# Mutating a minibinder against an aldehyde dehydrogenase domain

The target is an aldehyde dehydrogenase domain-containing protein from Protostomia.

Target sequence: MSGNVEEIPVVIGCSELKTKDVRYQVMPHNHSHKIAKFYYADKEMIEKAIQVSVATQKEWECSTPIEERIRIWNTAACMMADQYRYELNAATMLGQSKTVIQAEIDSAAELVDFFKFNSYFAKEALKYQPISENPCSTLNSMRYRGLEGFIAAISPFNFTAIGGNLAFTPALMGNSVIWKPSDTAVLSNWIIFKICREAGVPPGVVNFVPADGPVFGDTITASPYLAGINFTGSVP

Starting binder sequence: RVYVFIRFRDNKFYIYLRDDNGNIYKIVMDRKSISREQLRELVRRILEFEGTFEDMLEMIKEFFRKAKKSS

The predicted pose of the binder on its target:
């Protein structure tokens, strides 16, 4: 088990950025034990991420056919299931005080399933030309074509796979995404981000933007380019 | 778990909610029915929400009912 503290930049397009607003992810039962160092983006950086996301969305949808996107997502799924499986599960265990079994359910296995399911359904949607726009499922609701503008993906606290799915499922469907990870899952989400970039997701398609929740929310809702918000609510 | 997707298209927004069973519920609202400040408040309430799917759905409906009366 290497590395005491992973350093995680804000990622906007090709740029990896560090700000003066330094944050730490700590072990939940031992707050003196840091597992990651990361940075909050300010309003100006979030606005830059919006500019990059809008420009990237047009290129992403037009230049990368759905079949190639499916190949990338399947590659990422394989990397999560094999090469990076234990690193991802370990980050989930340490960052969220989860057992090996709980981490497997929340991270590697669940996210691999999301990526494979979403790729399969995207491929099935290709076989049928829409006779009418029938908004029946989440996949149908997002439409096969990407939305002009950007999607804001806001991760819940204390989950790994859900965060990855919120960010990368819209990207598979041709959207650009600004991803705000949760402070309590930033390390595992960062590992997902890196895996997906290594698998072939181009810079700017998903931007990794930790930020203060109110600052992020205010900034994205003020933008005329906001195409959607993807998030979850908690259930007791 | 409740998955929420808010889509902004034309002069409307669409709120999609998915419950634990995979059922999808759709609410369609005119963009003019709430201000930008009210939209930020709605997003905040959904992000901070603790309760059942039915409780969240009712909270969203009440939010729009109150916004309609105040306009």
């Amino acid at each position: 088990m290497s590395g005491n503290v992973e350093e995680i930049p804000v990622v906007i397009g090709c740029s990896e950025l560090k700000t003066k607003d330094v944050r730490y992810q700590v072990m939940p039962h031992n707050h003196s034990h840091k597992i990651a160092k990361f940075y909050y983006a300010d309003k100006e950086m979030i606005e830059k991420a919006i500019q990059v996301s809008v420009a990237t969305q047009k290129e992403w949808e037009c230049s990368t056919p759905i079949e190639e996107r499916i190949r990338i997502w399947n590659t990422a799924a394989c990397m999560m299931a094999d090469q990076y499986r234990y690193e991802l599960n370990a980050a989930t265990m340490l960052g969220q005080s989860k057992t090996v079994i709980q981490a497997e359910i929340d991270s590697a296995a669940e996210l691999v399933d999301f990526f494979k399911f979403n790729s399969y359904f995207a491929k099935e949607a290709l076989k049928y030309q829409p006779i009418s726009e029938n908004p029946c499922s989440t996949l149908n609701s997002m439409r096969y074509r990407g939305l002009e503008g950007f999607i804001a993906a806001i991760s819940p606290f204390n989950f790994t796979a859900i965060g990855g799915n919120l960010a990368f499922t819209p990207a598979l469907m041709g959207n650009s995404v600004i991803w705000k990870p949760s402070d309590t899952a930033v390390l595992s989400n960062w590992i997902i981000f890196k895996i997906c970039r290594e698998a072939g997701v181009p810079p700017g398609v998903v931007n990794f933007v930790p930020a203060d929740g109110p600052v992020f929310g205010d900034t994205i809702t003020a933008s005329p380019y906001l195409a959607g918000i993807n998030f979850t609510g908690s259930v007791p | 778990r409740v998955y929420v997707f808010i889509r902004f298209r034309d002069n409307k927004f669409y709120i999609y909610l998915r419950d634990d069973n995979g059922n999808i519920y759709k609410i369609v609202m005119d963009r003019k029915s709430i201000s930008r400040e009210q939209l930020r408040e709605l997003v905040r309430r959904i992000l901070e929400f603790e309760g059942t799917f039915e409780d969240m759905l009712e909270m969203i409906k009440e939010f729009f009912r109150k916004a309609k009366k105040s306009s």

All structures and outcomes described here are predicted by a model, and none has been measured in an experiment.

## Design 1: I6->Q

I6 sits in the binder's first strand, where its backbone hydrogen-bonds to that of target I229 and its side chain rests against target F231. With glutamine here, the binder is less likely to bind, by the model, and the starting sequence remains the parent.

The model cannot place the mutant reliably, so its contacts are unknown. Glutamine can make the same backbone bond, which suggests that the trouble is a polar amide facing a hydrophobic surface.

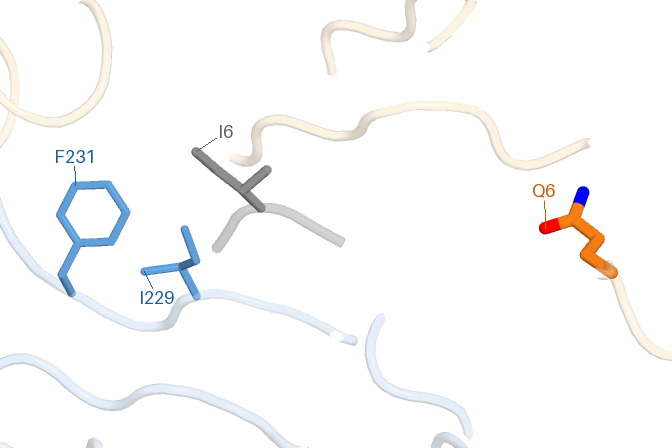
I6->Q laid onto the parent's pose near target I229 and F231, with the old side chain gray, the new one orange and target residues blue. Each close-up shows one of several predicted models, with close polar atoms joined by dashes; only those that persist from model to model count as bonds in the text.

## Design 2: I6->Y

The same isoleucine beside target F231 now becomes tyrosine. The modelled interaction gets much weaker, and the parent sequence stays.

Again no dependable pose emerges. Tyrosine offers plenty of nonpolar surface, but its rigid ring and hydroxyl may fit poorly in a space suited to a compact aliphatic group.

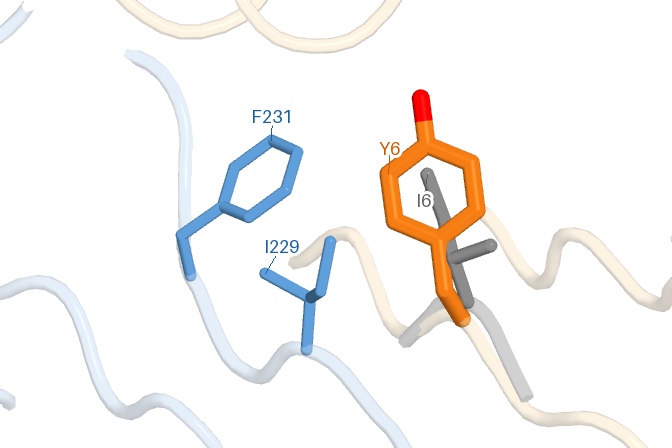
I6->Y beside target I229 and F231.

## Design 3: I6->N

Asparagine replaces I6, the binder residue paired with target I229 and touching F231. This mutation is predicted to be very harmful and is dropped.

The binder's position is once more uncertain. Asparagine is close to isoleucine in size, so bulk alone cannot explain the results at this site. Taken together, they suggest a need for a nonpolar side chain of the right shape, probably helped by isoleucine's preference for strands.

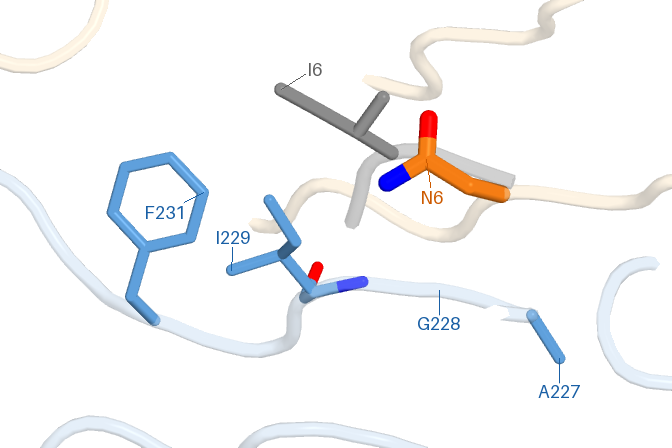
I6->N laid onto the parent's pose, with target A227, G228, I229 and F231.

## Design 4: R1->S/V4->Y/F5->S

Binder R1, in the terminal loop, lies against target F159 and I162. In the first strand, V4 meets target F231 through both a backbone hydrogen bond and its side chain, while F5 covers target I151, G228, I229 and N230. The triple mutant is far less likely to bind, by the model, and none of it is kept.

There is no trustworthy pose to inspect. The serines plausibly remove packing surface while the tyrosine crowds F231, but the three effects cannot be separated.

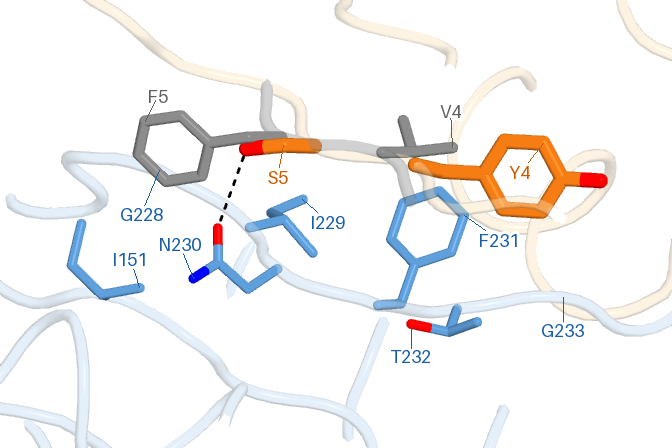
V4->Y and F5->S, with target I151 and the stretch from G228 to G233.

## Design 5: V4->E/F8->K/R9->A

All three mutations fall in the binder's first strand. V4 pairs with target F231, F8 touches target L226 through I229 and bonds to the backbone of A227, and R9 sits near the like charge of target R143. The modelled interaction weakens sharply, leaving the parent sequence unchanged.

The model finds no convincing placement. Putting charges at two hydrophobic contacts probably costs more than any relief from removing the arginine, although no mutation is tested alone.

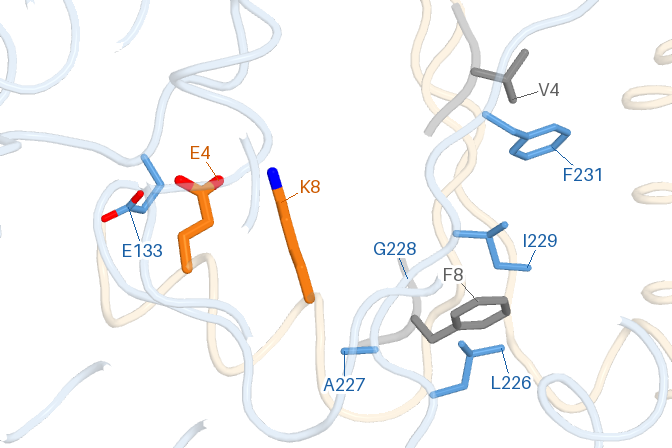
V4->E and F8->K laid onto the parent's pose, with target E133, L226 through I229, and F231.

## Design 6: Y3->N/R18->E

Binder Y3, in the first strand, leans against target I162 and T232. R18, in the second strand, has no consistent contact with the target. The pair is predicted to be very helpful, and this design becomes the parent sequence.

N3 now hydrogen-bonds to target T232, while E18 still makes no lasting contact. Further along the strand, binder I6 gains packing with target I229, and binder R7 reaches target I151 and bonds to the I229 backbone. Binder F5 gives up its contacts with I151, G228 and I229.

A small polar residue may suit the threonine and let the strand settle more closely. The charge reversal at position 18 could also act through the binder's fold or overall charge, so the credit belongs to the pair.

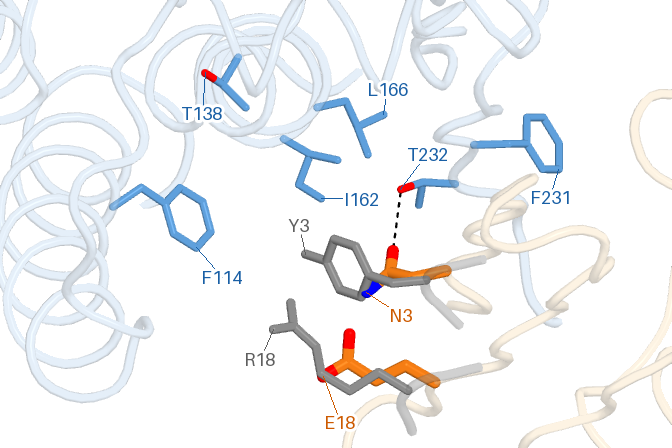
Y3->N and R18->E, with target residues including I162, L166, F231 and T232.

## Design 7: L47->V

L47 projects from the binder's first helix onto target I154 and F231. With valine in its place, the binder is much less likely to bind, by the model, so leucine is retained.

V47 only grazes F231, and the binder moves on the target. Binder F5 picks up target Y144, I151 and G228, but binder R7 loses I151 and its hydrogen bonds to target I229 and N230. Valine is probably too short to reach this hydrophobic patch, and its branching near the backbone is also less suited to a helix.

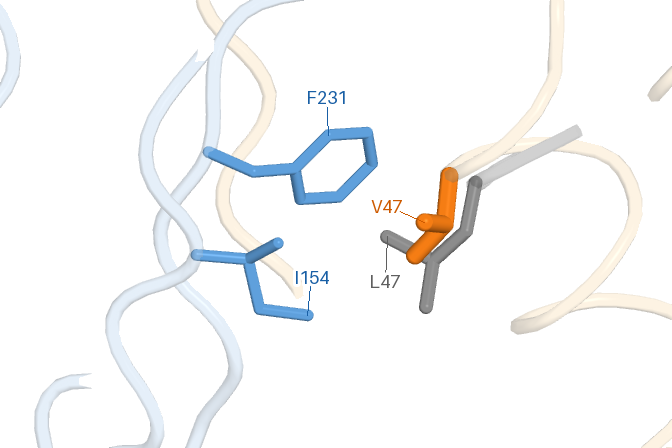
L47->V beside target I154 and F231.

## Design 8: F5->Y

In the current parent, F5 of the binder's first strand lies against target N230. Adding a hydroxyl to its ring makes the modelled interaction stronger, and Y5 is carried forward.

The tyrosine keeps the N230 contact. Elsewhere, binder L39 gains a contact with target T221, and binder F8 loses one with target G228. No new hydrogen bond is seen for the hydroxyl, so the contacts do not clearly explain the gain.

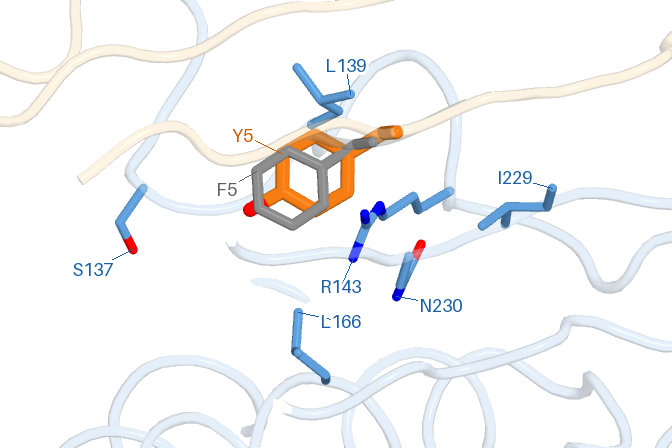
F5->Y, with target S137, L139, R143, L166, I229 and N230.

## Design 9: R1->G/F8->L

These positions lie at opposite ends of the binder's paired strand. R1 touches target F159, I162 and T232, while F8 contacts target L226 and A227 and bonds to the A227 backbone. The combination is predicted to be harmful and is set aside.

G1 makes only glancing contact with target G233 and V235. L8 keeps the backbone bond and L226, but its side chain no longer meets A227. Both mutations reduce packing, and either could account for the loss.

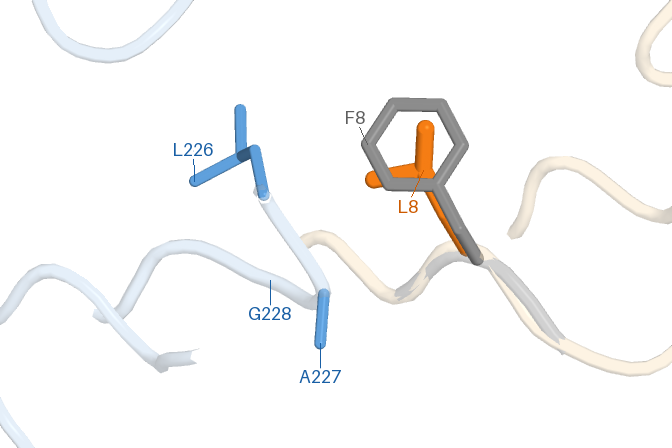
F8->L beside target L226, A227 and G228.

## Design 10: R7->F/F8->L

Binder R7, in the first strand, touches target I151 and hydrogen-bonds to target N230 and the backbone of I229. Its neighbor F8 rests on target L226 and A227. The modelled interaction becomes far weaker, and the parent sequence is kept.

F7 lies against target L139, M142 and L147, and binder Y16 gains target T138. L8 again loses its packing with A227. The new hydrophobic contacts apparently cannot make up for arginine's hydrogen bonds. This design fares worse than design 9, which shares F8->L, pointing toward R7 as important without isolating it.

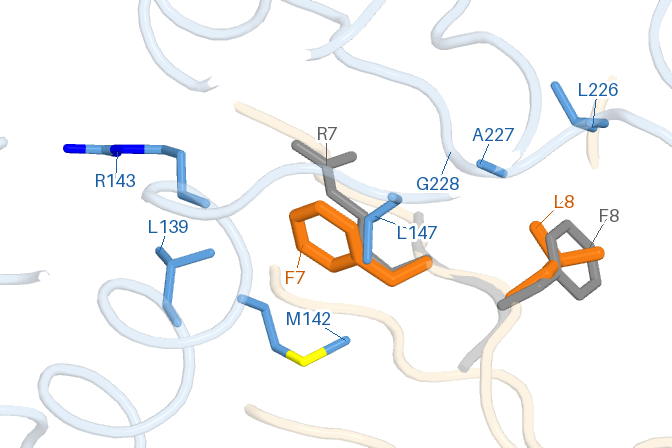
R7->F and F8->L, with target L139, M142, R143, L147 and L226 through G228.

## Design 11: I6->K/F8->W/R40->K

Binder I6 pairs with and presses against target I229, and F8 sits at target L226 and A227. R40, on the first helix, forms a salt bridge with target D218. By the model, this design is far less likely to bind, and it is not adopted.

Its pose is too uncertain to interpret. Lysine at position 6 is a natural suspect, given the earlier polar replacements there. The larger ring at position 8 may add crowding, whereas position 40 at least keeps its charge.

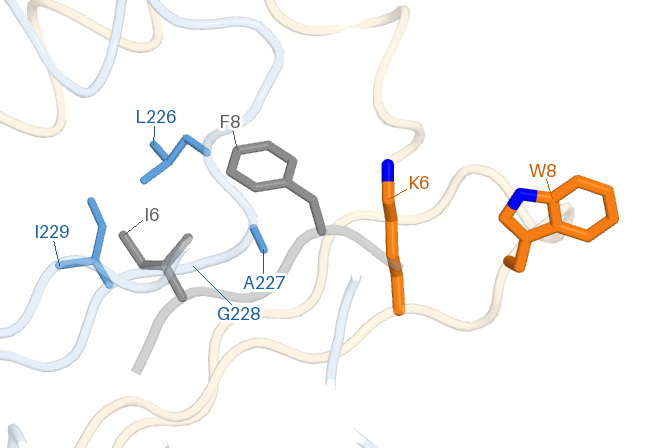
I6->K and F8->W laid onto the parent's pose, with target L226 through I229.

## Design 12: Y5->N/Y16->T

Binder Y5 lies against target N230, and Y16, in the second strand, covers target L139 and M142. Replacing both rings is predicted to be harmful, so the tyrosines stay.

N5 hydrogen-bonds to N230, but T16 has no sustained target contact. Binder R7 gains target L147 and binder F8 regains G228, while binder R36 loses a bond to the backbone of target A222. The new hydrogen bond seems a poor trade for the lost aromatic packing, though either mutation could be responsible.

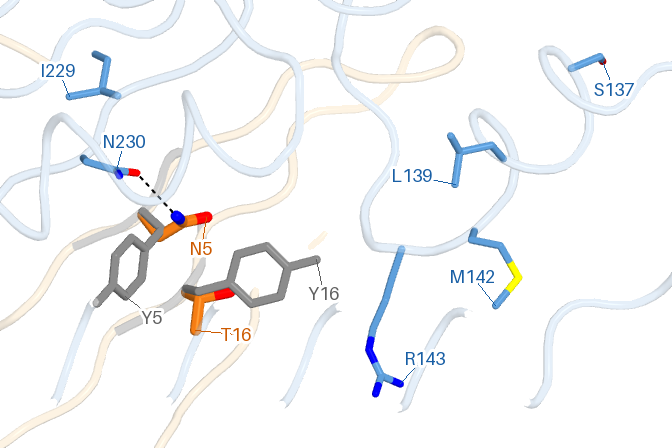
Y5->N and Y16->T, with target S137, L139, M142, R143, I229 and N230.

## Design 13: Y16->F/R40->Q/L47->M

Binder Y16 contacts target L139 and M142. On the first helix, R40 forms its salt bridge with target D218, and L47 meets target I154 and F231. The modelled interaction strengthens, and all three mutations enter the parent sequence.

F16 keeps both contacts, suggesting that the ring matters more than the hydroxyl. Q40 stays against D218 and exchanges the salt bridge for a hydrogen bond to its backbone. M47 retains I154 and F231 and also reaches target G213. A longer, flexible side chain may fill this patch better, consistent with the loss on shortening it to valine, but the gain cannot be assigned to one mutation.

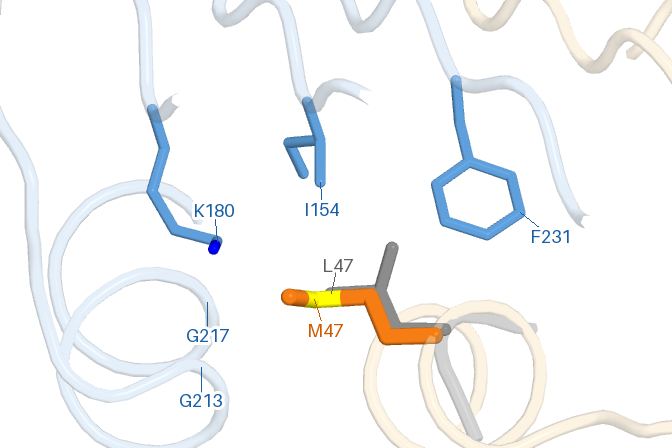
L47->M, with target I154, K180, G213, G217 and F231.

## Design 14: R36->Q/Q40->R/E48->A

These three positions are on the binder's first helix. R36 touches target A222 and bonds to the backbones of T221 and A222, Q40 bonds to the backbone of target D218, and E48 has no regular target partner. The set is predicted to be harmless but no improvement, so the parent sequence stands.

Q36 keeps the A222 interactions but loses the T221 bond. R40 restores the salt bridge with D218, and A48 makes no persistent contact. This region appears to accept different long polar side chains, although a gain and a loss could be cancelling.

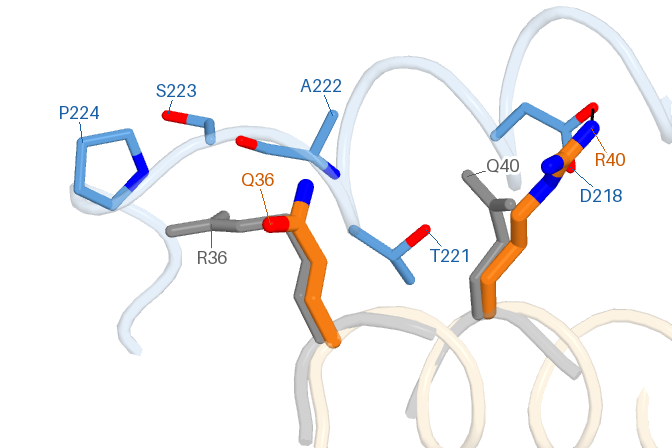
R36->Q and Q40->R, with target D218 and T221 through P224.

## Design 15: V2->I/D20->E

Binder V2 begins the first strand with a backbone hydrogen bond to target G233. D20 is in a loop and does not consistently touch the target. The modelled interaction is essentially unchanged, and neither mutation is carried forward.

I2 preserves the backbone bond and adds contact with target V235, while E20 remains without a partner. Both changes are chemically conservative, and the extra contact brings no evident benefit.

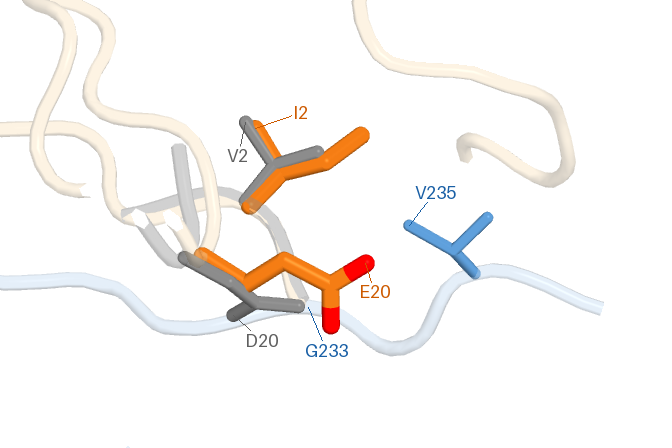
V2->I and D20->E, with target G233 and V235.

## What the predictions favor

The best sequence is design 13, which carries Y3->N/F5->Y/Y16->F/R18->E/R40->Q/L47->M. By the model, it is far more likely to bind than the starting sequence, and its interface is predicted with confidence.

Final binder sequence: RVNVYIRFRDNKFYIFLEDDNGNIYKIVMDRKSISREQLQELVRRIMEFEGTFEDMLEMIKEFFRKAKKSS

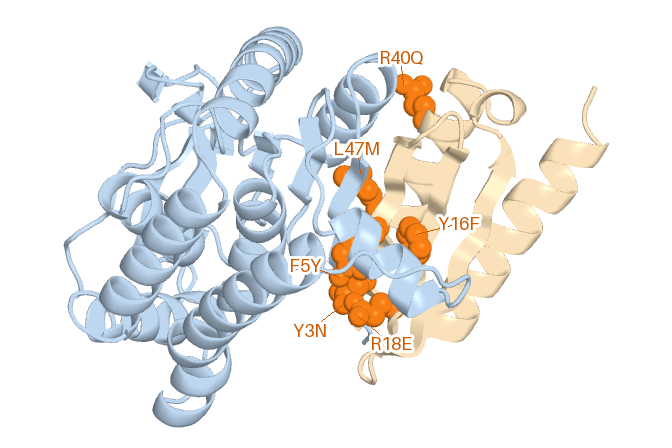
The final complex, with the target pale blue, the binder pale orange and side chains that differ from the start as orange spheres.

The predictions favor a binder that pairs a strand with the target's own, using the backbones of binder positions 2, 4, 6 and 8 to meet target G233, F231, I229 and A227. These positions carry hydrophobic side chains. Isoleucine at 6 is the best supported, while valine at 4 and phenylalanine at 8 were changed only alongside other mutations. The intervening positions suit residues with polar groups: asparagine at 3 for target T232, tyrosine at 5 against N230, and arginine at 7 to bond with N230 and the I229 backbone.

Beyond the strand, the model favors an aromatic ring at binder position 16 over target L139 and M142, and a long hydrophobic side chain at 47 reaching target I154 and F231. Binder positions 36 and 40 appear to tolerate arginine or glutamine facing target A222 and D218.

The changes to avoid, by these predictions, are polar, charged or bulky residues at position 6 and a short side chain at 47. Combined mutations also argue against putting charges at 4 and 8, shrinking the rings at 5, 8 and 16, or trading the hydrogen bonds of R7 for hydrophobic contact.